Mutations in a nanobody designed against a gammaproteobacterial sulfurtransferase

Target sulfurtransferase: MVSDDVLADLCDENGFLIQAEEWSDDIAEAFAAQEGITLTEAHWELLSLLREYFAAFGDSPANRALVNYTKQQLGTGKGNSIYLMGLFPGSPARVGSRIAGLPKPKNCL

Starting nanobody (numbered sequentially, not by an antibody scheme): EVQLVESGGGLVQTGDSLRLSCAASGSISHYLYMAWFRQAPGKQRELVARVWFSGNTDYADFAKVRFTISRDTAKQTVYLQMSSLRPEDTAVYYCAVDKGGREYWGQGTQVTVSS

All structures, and all judgments of whether binding rose, fell or held, were computed rather than measured.

Introducing Y31F in CDR1 and G100F in CDR3 gave a large decline in predicted binding. G100 had only grazed the target, whereas F100 lay against target W23, W44, L47 and S48 and made a backbone hydrogen bond with D25. However, position 31 lost its backbone hydrogen bond to target S48, and binder K99 lost its salt bridge to target D25. The new packing apparently did not repay those losses, and the starting design was kept.

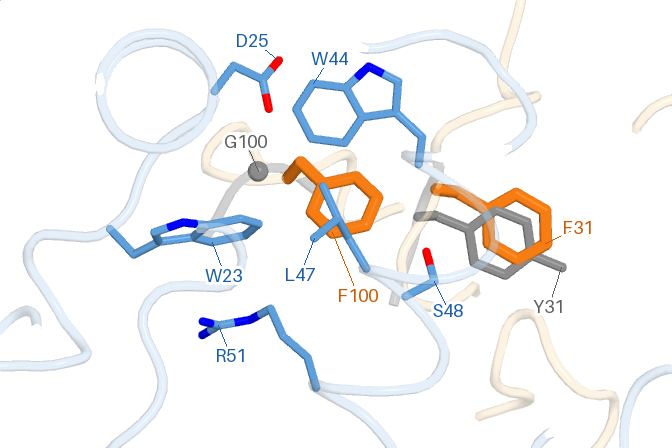
G100F and Y31F near target W23, D25, W44 and S48, with old side chains in gray, new ones in orange and target residues in blue. The close-ups each come from a single predicted structure, whose polar contacts are dashed; the text goes by what most predictions agree on, which may be fewer bonds.

Introduced together, Y31F and the CDR2 mutation F53I improved the predicted affinity. F31 kept the backbone hydrogen bond to target S48, which needs no tyrosine hydroxyl. F53 had rested on target E45 and S48, and I53 rested on S48 alone. A compact, branched side chain may fit this helix better, though neither mutation was tested singly. This became the best design so far, which also cast suspicion on G100F in the previous variant.

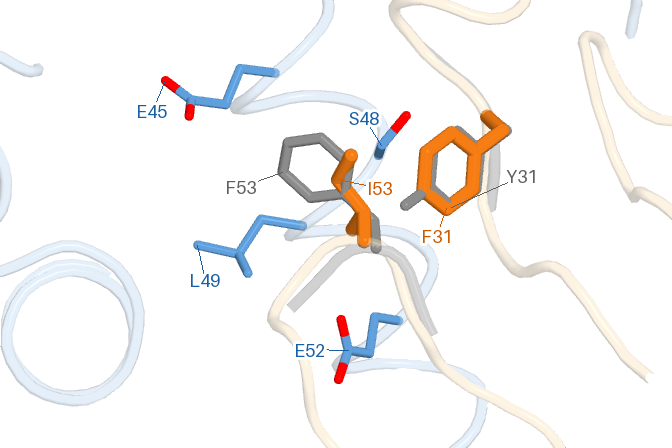
F53I and Y31F with target E45, S48, L49 and E52.

Next came G100H, and the predicted verdict was neutral. Where glycine had hardly touched, histidine packed against target W23, D25 and W44 and hydrogen-bonded to D25. Meanwhile, hydrogen bonds from binder S29 to target E41 and from binder F31 to target S48 disappeared. Gains in CDR3 seemed to be offset in CDR1, and G100 was retained.

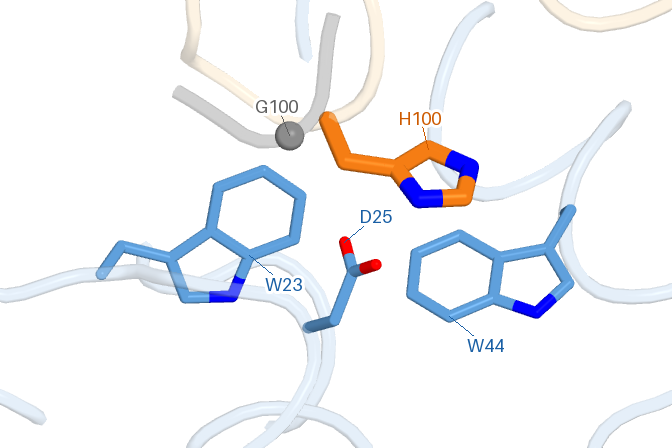
G100H with target W23, D25 and W44.

The variant with S54K in CDR2 and G101S in CDR3 was predicted to bind far worse. It had no reliable pose from which to read new contacts. S54 had hydrogen-bonded to target E52 through both backbone and side chain and had packed against Q73, while G101 only brushed target W23. Lysine may be too long for that site despite its complementary charge, but G101S could also have contributed.

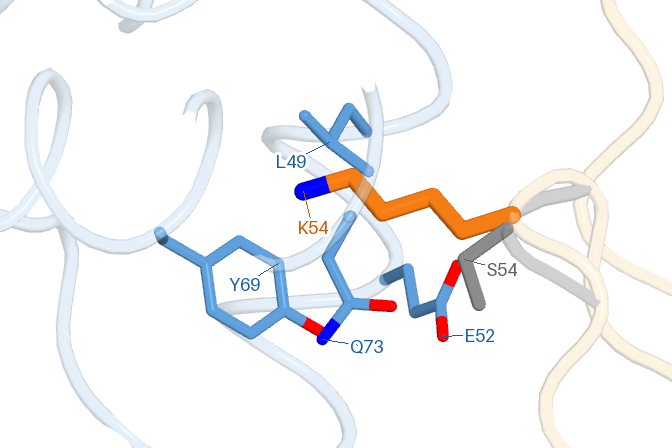
S54K, with the variant overlaid on the earlier pose, beside target E52, Y69 and Q73.

Introducing F31L alone lowered predicted binding. L31 lost the backbone hydrogen bond to target S48 and made no lasting contact. Its neighbors rearranged: binder H30 traded its bond to target S48 for one to E41, and binder L32 left target R51 for W23 and S48. The aromatic ring may therefore help shape CDR1.

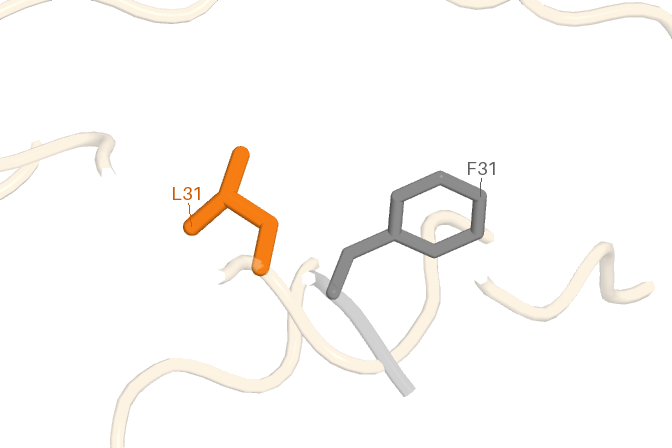
F31L, with no target residue close enough to be drawn.

Pairing S29Y with F31L in CDR1 left the predicted affinity severely compromised. S29 had hydrogen-bonded to target E41, but neither Y29 nor L31 held on to the target. The loop shifted much as with F31L alone, and binder L32 additionally came off target E52. The steeper fall suggested that the bulky tyrosine added a cost of its own.

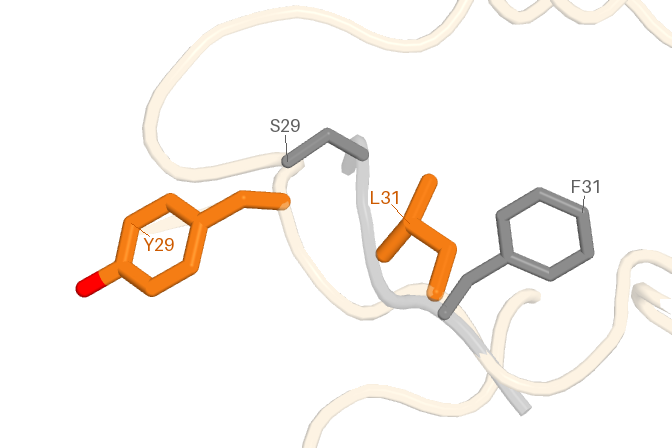
S29Y and F31L, with the old binder overlaid on the new pose and no target residue near enough to show.

For W52H in CDR2, the predicted verdict was a large loss. The tryptophan had covered target E52 and A55, and with histidine the binder could not be placed with confidence. The smaller, more polar ring probably could not replace the broad indole surface against that helix.

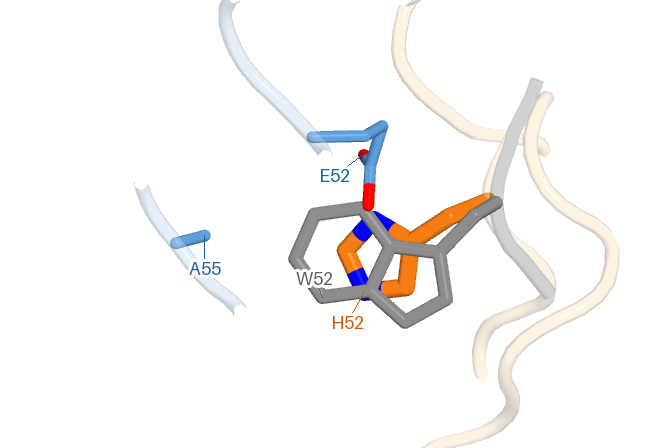
W52H with target E52 and A55.

The variant carrying L32V and G100E was predicted to bind much more weakly. No dependable pose emerged. L32 had lain against target R51 and E52, which the shorter valine might not reach, and G100E put a negative charge close to target D25. Either could have been responsible.

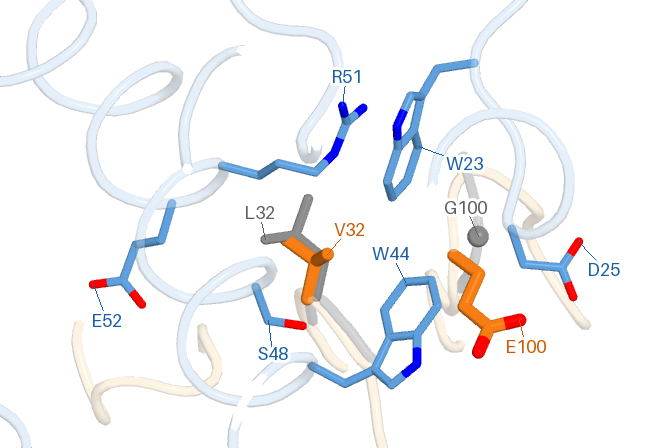
L32V and G100E with target W23, D25, R51 and E52.

Introducing H30W in CDR1 with R102Y in CDR3 brought a steep decline in predicted binding. In the best design so far, H30 packed on target W44 and hydrogen-bonded to D25 and, through its backbone, to S48. W30 kept only the packing. Binder F31 also lost its bond to target S48, although binder G100 gained a backbone bond to target D25. Position 102 had no stable contact before or after. Tryptophan may have been too bulky, but an indirect effect of R102Y could not be excluded.

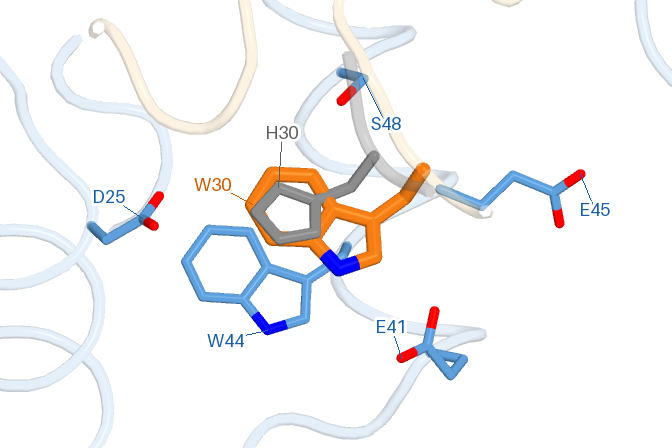
H30W with target D25, E41, W44 and S48.

Introduced on its own, I53A weakened the predicted affinity. Isoleucine had packed on target S48, whereas alanine made no consistent contact, and neighboring binder S54 lost its backbone hydrogen bond to target E52. Some contacts formed elsewhere, but a methyl group seemed too small to seat CDR2 on the helix.

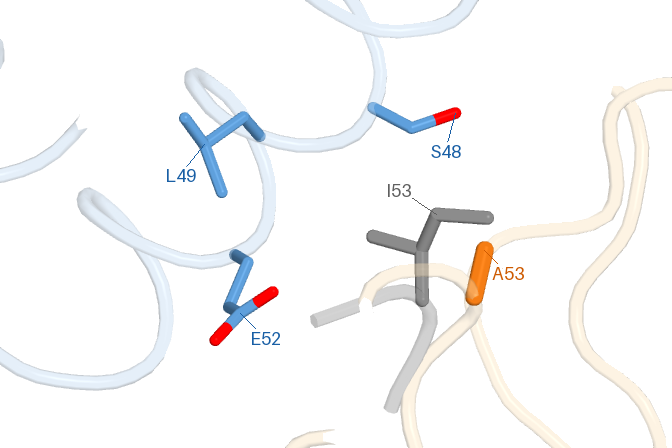
I53A with target S48, L49 and E52.

S54D and N56Y were tried together in CDR2, and the predicted verdict was a heavy loss. The model found no trustworthy pose. S54 and N56 had both hydrogen-bonded to target E52, and N56 also to Q73. Aspartate would be expected to repel the glutamate, and tyrosine replaced a compact amide with a large ring, though their effects could not be separated.

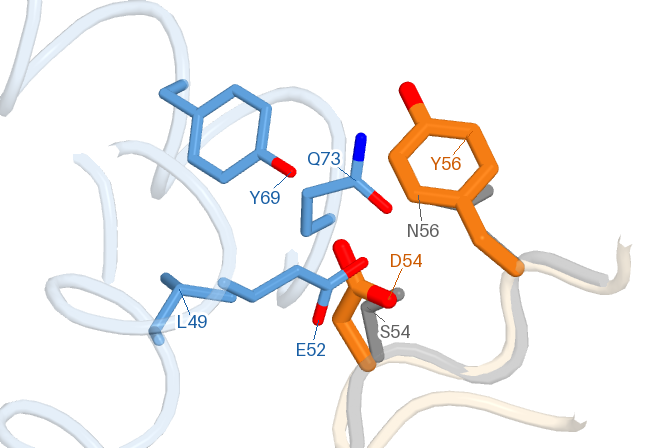
S54D and N56Y, with the variant overlaid on the earlier pose, beside target E52, Y69 and Q73.

The H30V variant was predicted to bind the target better. Valine gave up histidine's hydrogen bonds to target D25 and S48 but packed against both E41 and W44, and binder L32 gained packing on target S48. The hydrogen bonds from binder S29 and F31 also went. A small nonpolar side chain apparently suited this spot, and the similar loss of bonds with H30W was probably not what had hurt that variant. H30V was carried forward in the best design so far.

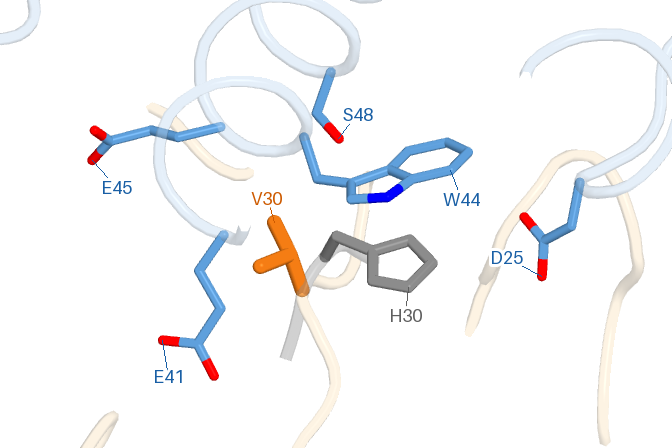
H30V with target D25, E41, W44 and S48.

Introducing I28L and F31L into CDR1 caused a large drop in predicted binding. I28 and F31 had only skimmed target E41 and S48, respectively, and neither leucine kept a regular contact. Binder V30 came off target E41, and binder I53 off target E52. This again suggested a structural role for F31, with the share due to I28L unknown.

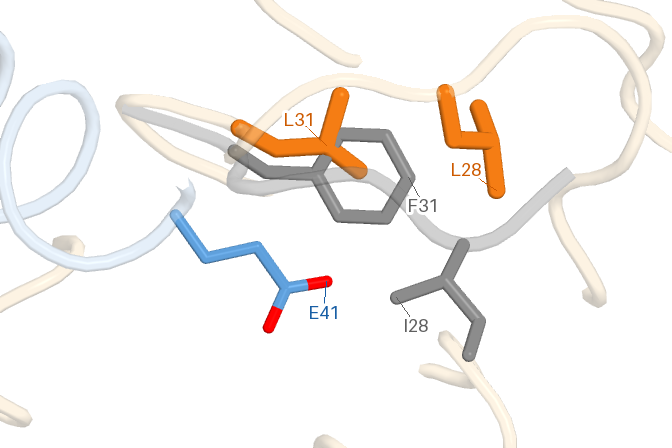
F31L and I28L with target E41.

Together, I53V and N56S reduced the predicted affinity. I53 by then packed on target S48, L49 and E52, and valine kept only the first two. S56 fell short of the hydrogen bonds that N56 had made to target E52 and Q73, although binder S54 picked one up to Q73. Both shorter side chains loosened the hold on target E52, a plausible cause of the decline.

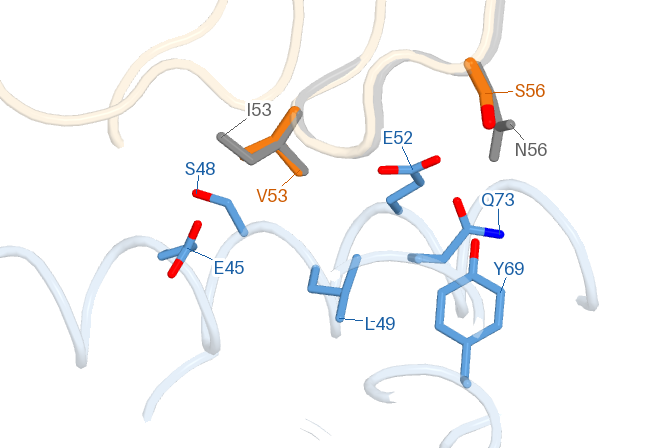
I53V and N56S with target S48, L49, E52 and Q73.

For I53D, the predicted verdict was a major loss. Isoleucine's packing on target S48, L49 and E52 gave way to an uncertain pose. A carboxylate was probably a poor match for a site lined by a leucine and flanked by target E45 and E52.

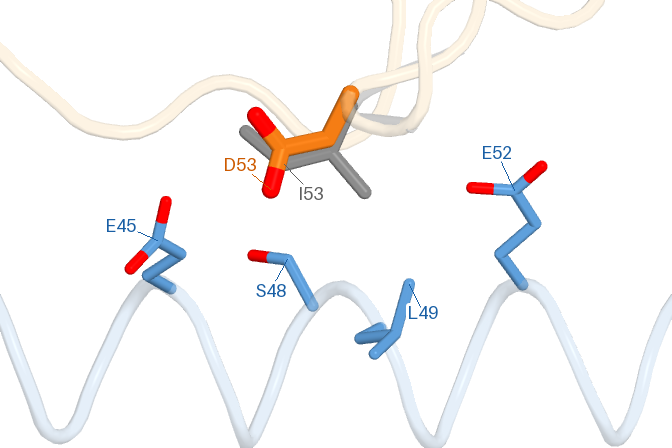
I53D, with the variant overlaid on the earlier pose, beside target E45, S48, L49 and E52.

The variant combining I53T and S54A was predicted to bind far less well. It too lacked a convincing pose. Threonine made the side chain facing target L49 smaller and more polar, and alanine removed the hydroxyl that had bonded to target E52. Either change, or both, might have unseated CDR2.

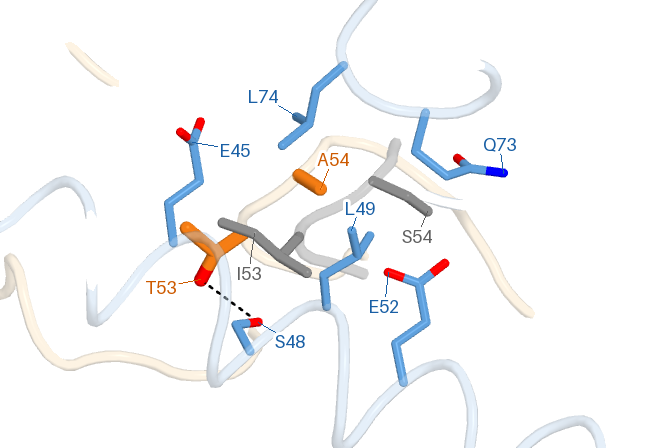
S54A and I53T with target S48, L49, E52 and Q73.

Introducing S54Q with G101S produced a sharp decline in predicted binding. No pose could be assigned with confidence. Glutamine can form hydrogen bonds but may be too long for serine's place between target E52 and Q73. As with S54K, the accompanying change to binder G101, near target W23, left the cause open.

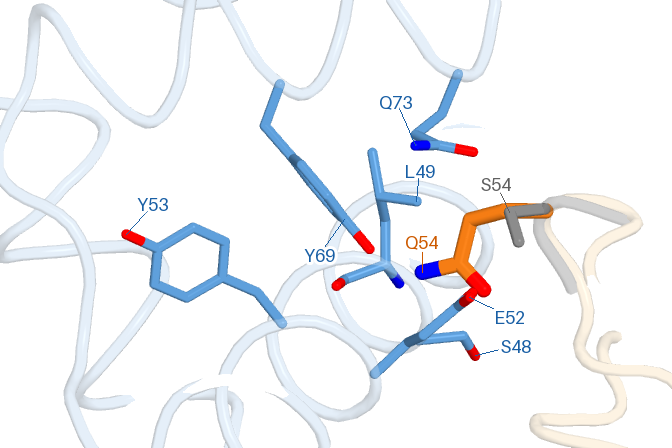
S54Q, with the variant overlaid on the earlier pose, beside target E52, Y69 and Q73.

The best design overall carried H30V, Y31F and F53I. It was predicted to bind far better than the starting nanobody, with a confidently modelled interface.

Final nanobody: EVQLVESGGGLVQTGDSLRLSCAASGSISVFLYMAWFRQAPGKQRELVARVWISGNTDYADFAKVRFTISRDTAKQTVYLQMSSLRPEDTAVYYCAVDKGGREYWGQGTQVTVSS

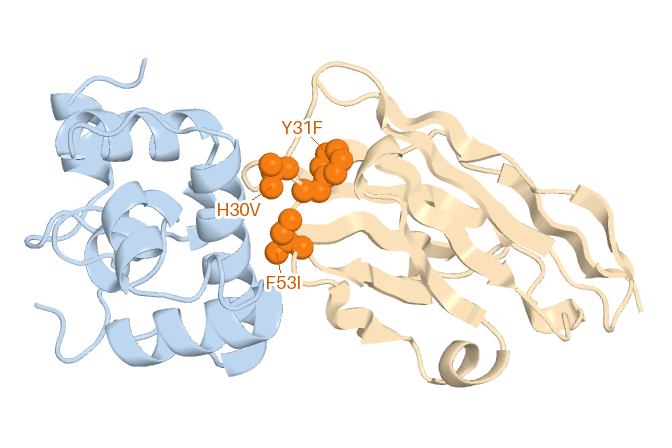
The whole final complex, with the target in pale blue, the binder in pale orange and the side chains that differ from the start as orange spheres.

The predictions favored nonpolar packing along the target helix spanning E41 to A55, with hydrogen bonds focused on target E52. On the binder, that meant a small hydrophobic V30 against target E41 and W44, L32 against S48, R51 and E52, a broad W52 ring over E52 and A55, and a branched I53 against S48, L49 and E52. Compact polar S54 and N56 engaged target E52 and Q73, although they were only ever changed alongside other mutations. Binder K99 and the G100 backbone held target D25, and aromatic F31 was preferred to leucine despite little direct contact.

The predictions disfavored shrinking binder positions 52 or 53 below tryptophan and isoleucine, and placing acidic side chains near target D25 or E52. Variants with new bulky aromatics at binder positions 29, 30, 56 or 100 also fared badly, each in combination with another mutation, while histidine at 100 was merely tolerated.